The target was a bacterial attachment protein with the sequence: MLSHNALVVVADGHQAILFRNVAPQGIELSELERLGPKHLQDESQGKQPEETTPKDEDEATFAKQLAERLNRMALQNKIEHLVIIADPSTLGTMRKHYHKVLEQKLVRELSKTLTSASATDIAAALS

The starting design was a 64-residue minibinder with the sequence: QDYLDGLEQYDLDTAEYAFKFLAEDEEASPEDRRFARAILDAKYPLEEMKRLQREYQAARRAAQ

The site comprised a helical stretch of the target bearing N71, R72, L75 and Q76, together with nearby H99 and K100. From the binder's second helix, T14 lay against target H99, Y17 against N71, L75 and H99, and F21 against N71, R72 and L75. Among the binder's loop residues, D2 met target Q76, Y3 met R72, Y10 met L75, and D11 formed a salt bridge with K100. All structures and binding outcomes described here were computed predictions, not measurements.

The first variant combined T14S with F35R. Binder T14 had rested on target H99, while F35, in the third helix, had no steady target contact. Predicted affinity fell, and the starting design remained the incumbent, the best design so far. The variant could not be placed reliably on the target. Losing the threonine methyl may have loosened packing, or arginine may have disturbed the binder's fold.

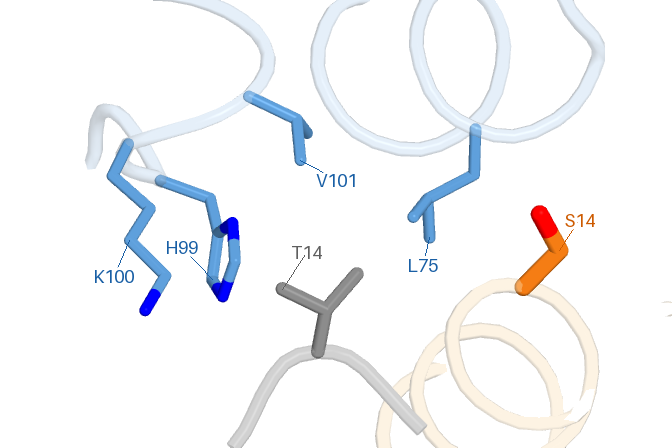
T14S on the earlier design's pose, with the old side chain gray, the new one orange, and target L75, H99, K100 and V101 blue. These views use one predicted model apiece and draw its polar contacts as dashes; the text follows the consensus of the predictions, so the two can differ.

Y3R and F21L replaced two aromatic residues that both touched target R72, with F21 also covering N71 and L75. In the prediction, the pair seemed to hurt binding. No dependable binding mode emerged, possibly because the new arginine brought a positive charge close to target R72.

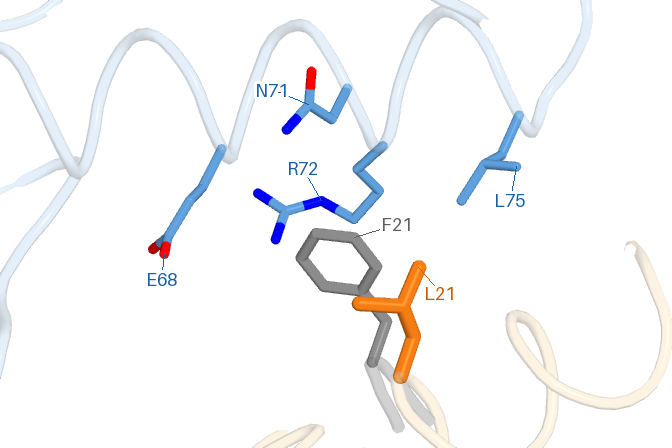
F21L on the earlier design's pose, beside target E68, N71, R72 and L75.

Y17R and F21K changed both residues covering target N71 and L75, including the tyrosine that hydrogen-bonded to N71. Modelled binding was worse than that of the incumbent. The bound arrangement was uncertain, but two positive side chains were probably poor partners for a leucine next to an arginine.

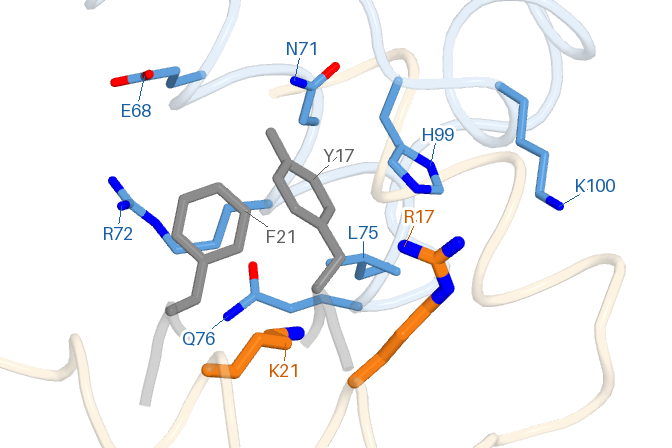
Y17R and F21K on the earlier design's pose, with target residues including N71, R72, L75 and H99.

G6F altered a first-helix position with no steady contact, and F21N removed the ring lying across target N71, R72 and L75. As a result, predicted affinity was lost. The complex was poorly defined, and polar asparagine may have been ill suited to covering target L75.

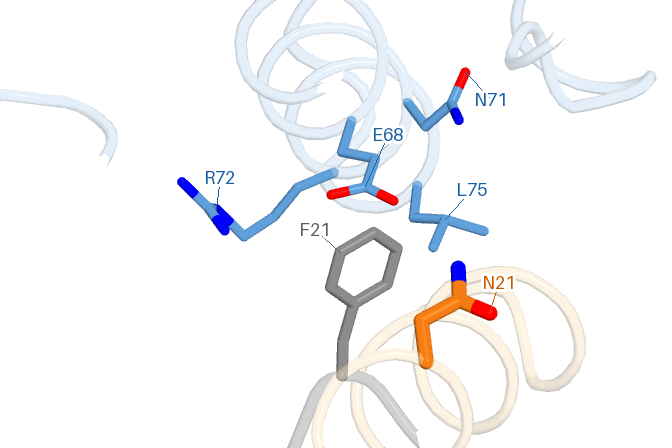
F21N on the earlier design's pose, near target E68, N71, R72 and L75.

Y3W enlarged the ring against target R72, while F21Q put an amide where phenylalanine had met N71, R72 and L75. The variant showed a predicted loss of affinity. It had no reliable placement, and either crowding at binder position 3 or polarity at 21 could have been responsible.

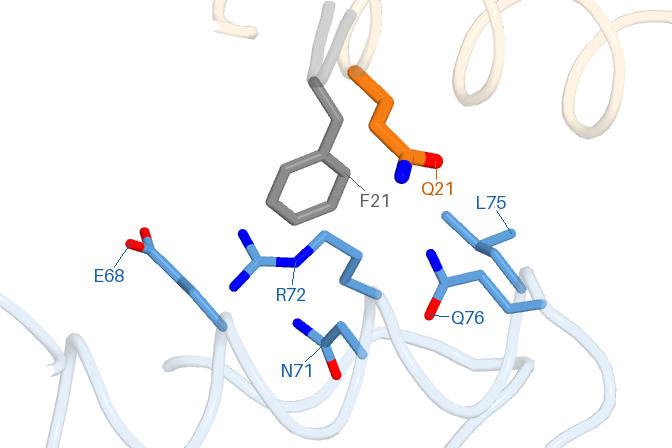
F21Q on the earlier design's pose, with target E68, N71, R72, L75 and Q76.

G6N and Q53W changed residues in the binder's first and fourth helices, neither in steady contact with the target. The pair appeared to help modelled binding, and both changes were carried forward. N6 grazed target L75 and N77, whereas W53 made no lasting contact. Elsewhere, binder D2 gained a hydrogen bond to target Q76, and Y3 gained packing against L75. Replacing flexible glycine may have steadied the binder's N-terminal segment, although a contribution from W53 could not be excluded.

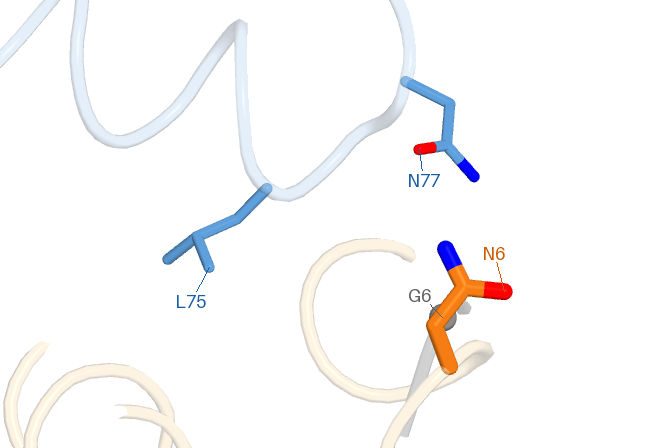
G6N beside target L75 and N77.

Y3S removed the ring that now rested on target L75 and Q76, and D25I replaced a loop aspartate that brushed target R72. Computed binding was far worse than that of the new incumbent. No trustworthy complex was obtained. Serine was probably too small to replace the tyrosine's packing, and the loss of negative charge near the arginine may have added to the cost.

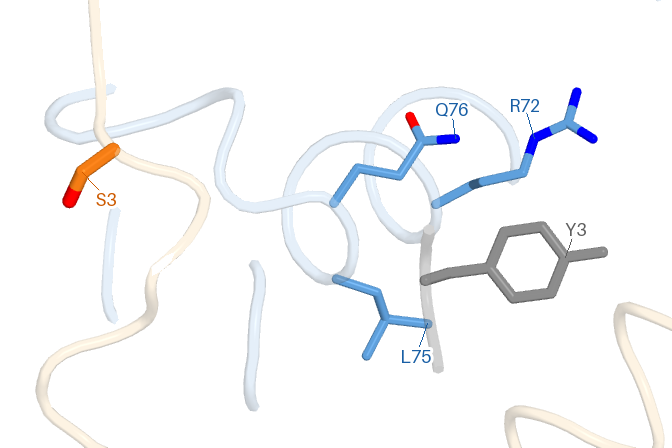
Y3S on the earlier design's pose, near target R72, L75 and Q76.

Y3M changed the same tyrosine, and D11W replaced the aspartate paired with target K100. Together they caused a large loss of predicted affinity. The binder's position was unresolved, but tryptophan could not have kept the salt bridge, and flexible methionine may have been a poor substitute for a flat ring.

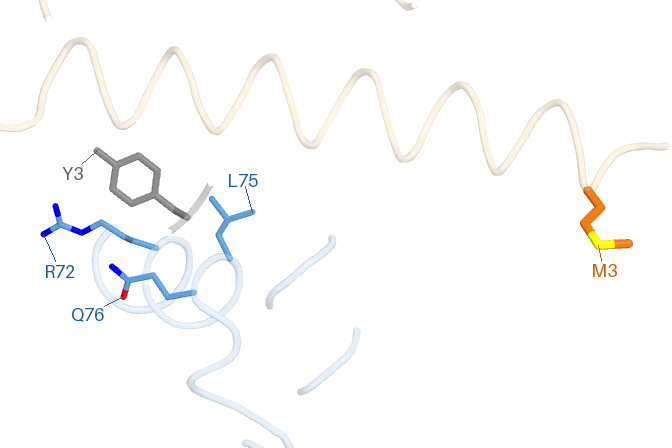
Y3M on the earlier design's pose, near target R72, L75 and Q76.

F21V shortened the side chain on target N71, R72 and L75, and E26P replaced a loop glutamate lying near the like-charged target D42. The variant gave a large gain in predicted affinity and became the incumbent. V21 still packed against target R72 and L75, binder A18 now reached L75 as well, and P26 lightly touched target D42 and Q45. A compact hydrophobic residue may have let the helix settle closer, while proline may have relieved repulsion and stiffened the loop. Their separate contributions were not established.

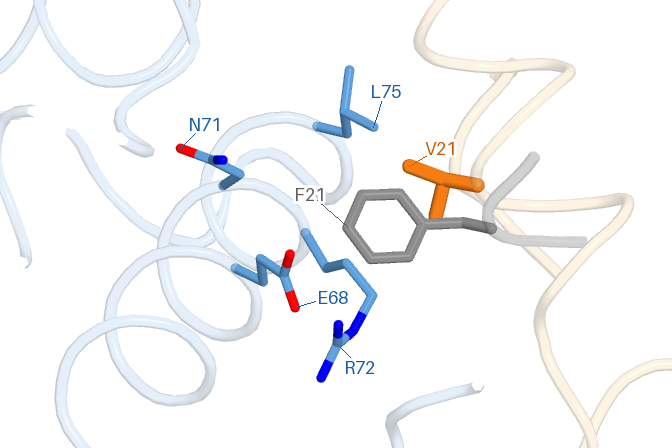
F21V with target E68, N71, R72 and L75.

D11A removed the carboxylate facing target K100. It came with E24D, at a second-helix residue that lay against target Q45 and made a backbone hydrogen bond with it. The pair seemed to hurt predicted binding severely. No clear binding mode remained. Loss of the salt bridge was a plausible cause, though aspartate at 24 also had less reach and suited a helix less well than glutamate.

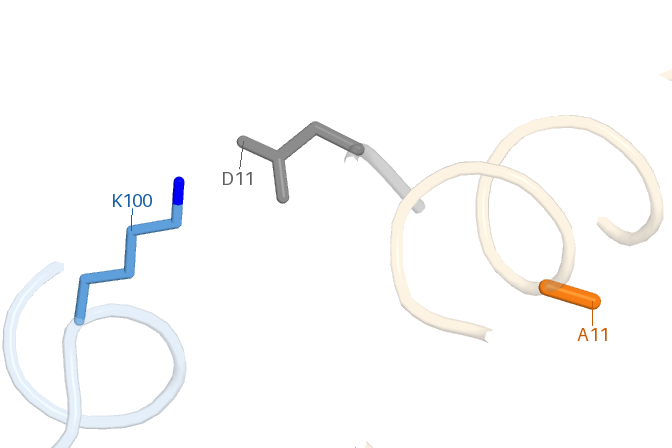
D11A on the earlier design's pose, opposite target K100.

T14S again trimmed the residue on target H99, this time alongside E27G at a loop position without steady contact. Binding was predicted to be far weaker than the incumbent's. The variant could not be positioned with confidence. This second setback involving serine suggested that the threonine methyl mattered, although T14S had not been tested alone.

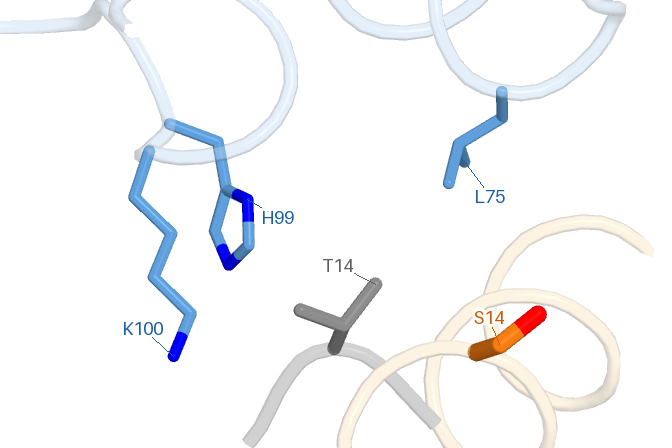
T14S on the earlier design's pose, near target L75, H99 and K100.

D2S and E24K changed residues that packed against and hydrogen-bonded to target Q76 and Q45, respectively. As a result, much predicted affinity was lost. The binder shifted on the target, with S2 making no steady contact and K24 only skimming Q45. Weakening both glutamine contacts at once probably left it less well anchored.

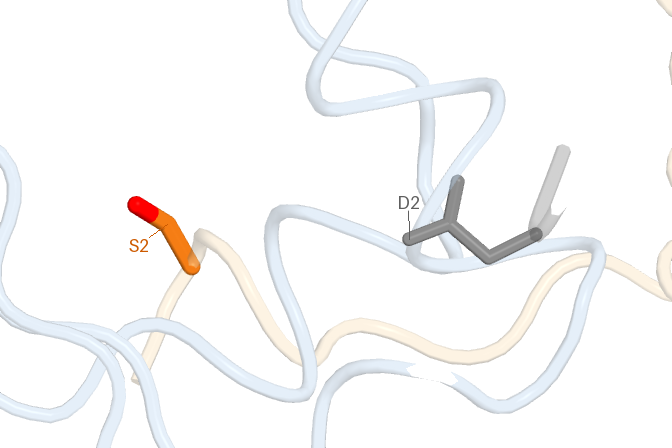
D2S, with the old binder laid onto the new pose and no target residue close enough to be drawn.

Y17N replaced the tyrosine spanning target N71, L75 and H99, and A18L enlarged the neighbouring alanine on target L75. Predicted affinity dropped sharply. No reliable complex was found. Asparagine was probably too short to span the same surface, and leucine may have crowded a place where alanine fitted closely.

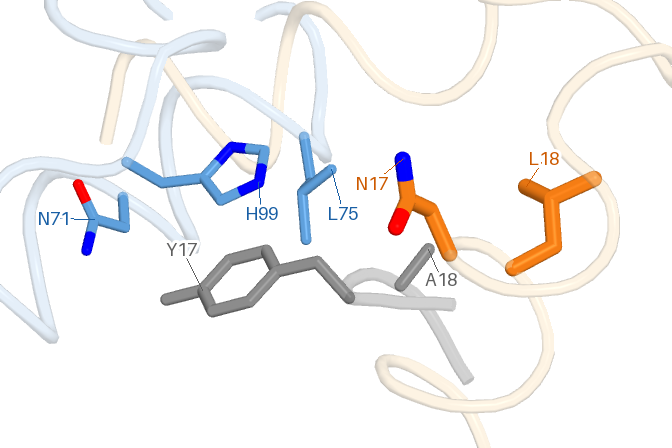
Y17N and A18L on the earlier design's pose, with target N71, L75 and H99.

D11Q put a neutral amide in place of the salt-bridge partner of target K100, and E24D again shortened the residue on target Q45. Modelled binding appeared to suffer greatly. The placement was again uncertain. Polarity without charge may have been insufficient at binder position 11, but because D11A and D11Q both came with E24D, that shared change could equally have explained both losses.

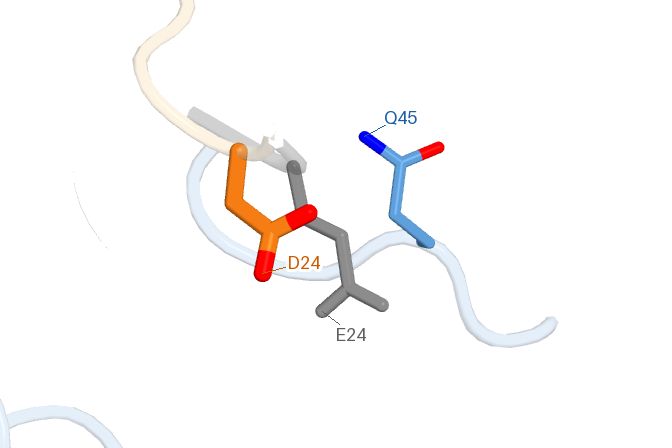
E24D on the earlier design's pose, beside target Q45.

T14D and Y17N changed two residues in contact with target H99, the tyrosine also engaging N71 and L75. Expected binding was far poorer than that of the incumbent. The variant had no well-defined bound position. Short polar side chains probably removed much of the packing surface from this face of the binder's helix.

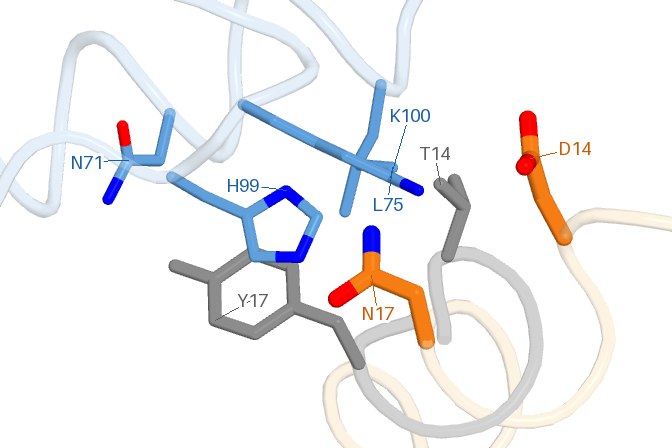
Y17N and T14D on the earlier design's pose, with target N71, L75, H99 and K100.

Y10L replaced a loop tyrosine lying on target L75, and P26F replaced the proline that grazed target D42 and Q45. The result was a large loss of computed affinity. Neither new residue held a steady contact, and binder D2 lost both its hydrogen bond and its packing with target Q76. That distant effect suggested that one or both loops helped to position the rest of the interface.

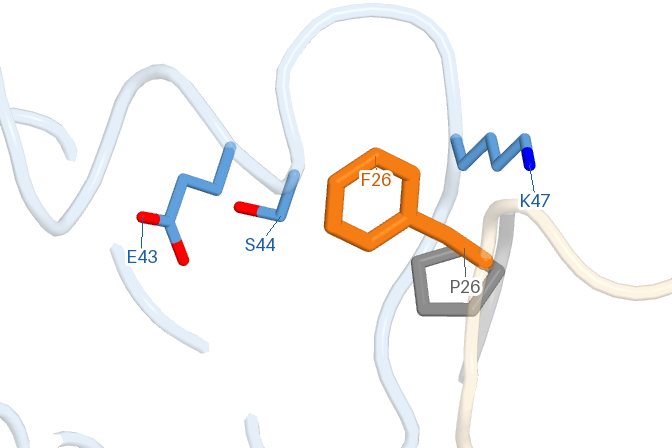
P26F, with the old binder laid onto the new pose, near target E43, S44 and K47.

N6L removed an amide that, in the incumbent, hydrogen-bonded to target N77, while P26S changed the proline near target D42 and Q45. The variant showed a steep fall in predicted affinity. Its contacts could not be assigned reliably, but a leucine side chain could not have kept the hydrogen bond, and serine may have made the loop too mobile.

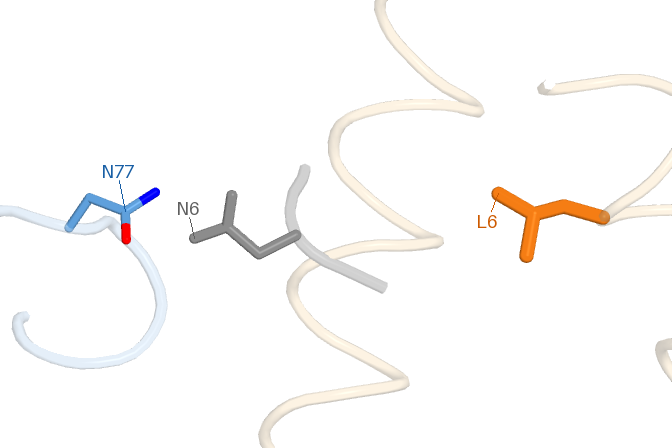
N6L on the earlier design's pose, beside target N77.

D2N neutralised the aspartate that packed against and hydrogen-bonded to target Q76, and E27G removed a loop glutamate with no steady contact. The pair seemed to help predicted binding, and both changes were kept. N2 preserved both interactions with target Q76, and G27 still made no lasting contact, so the contacts did not explain the gain. The tolerance of E27G here pointed to T14S as the likelier cause of the loss when those two were combined.

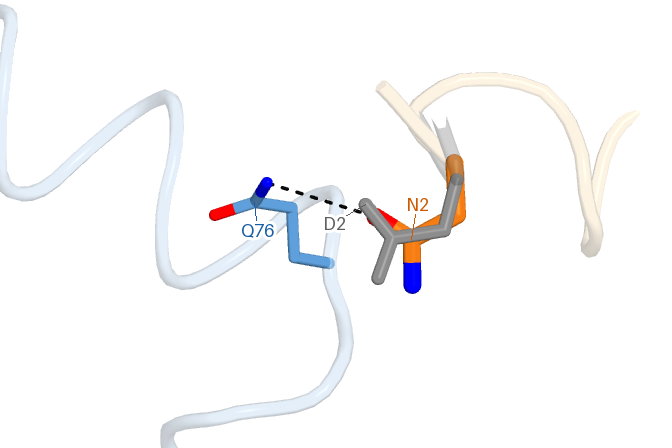
D2N beside target Q76.

This last variant was the best design overall, carrying D2N, G6N, F21V, E26P, E27G and Q53W. Its sequence was: QNYLDNLEQYDLDTAEYAFKVLAEDPGASPEDRRFARAILDAKYPLEEMKRLWREYQAARRAAQ

It was predicted to bind far better than the starting design, and its interface was modelled with confidence. In that complex, binder D13 also hydrogen-bonded to target H99 and lay against K100, while binder P26 rested on target E43.

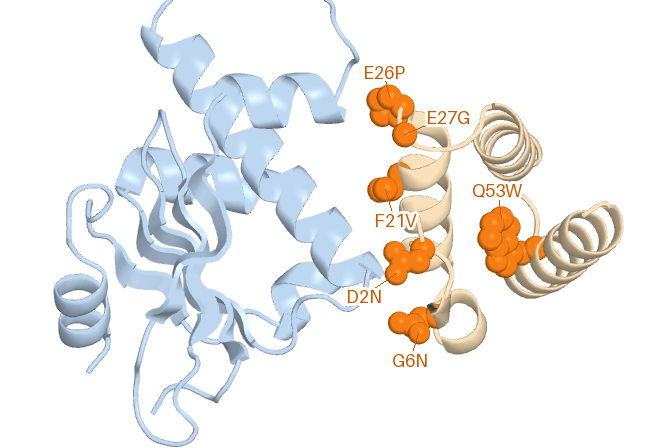
The whole final complex, with the target pale blue, the binder pale orange, and side chains that differ from the start as orange spheres.

Overall, the predictions favored a binder that surrounded target L75 with nonpolar surface, supplied by Y3, Y10, Y17, A18 and V21. Tyrosines suited positions 3, 10 and 17, the last also reaching target H99 and hydrogen-bonding to N71, whereas compact hydrophobic residues suited 18 and 21. Around this patch, the favored binder had asparagines at 2 and 6 for target Q76 and N77, aspartate at 11 for target K100, and aspartate at 13 and threonine at 14 for target H99. Proline was preferred at binder position 26, beside the target's acidic D42 and E43.

The predictions disfavored polar or charged residues at binder position 21, replacement of the interface tyrosines, serine at 2 or 14, and loss of the charge at 11. Variants that changed E24, enlarged A18 or replaced N6 or P26 also fared poorly. Because every variant carried two changes, each of these single-position preferences remained an inference.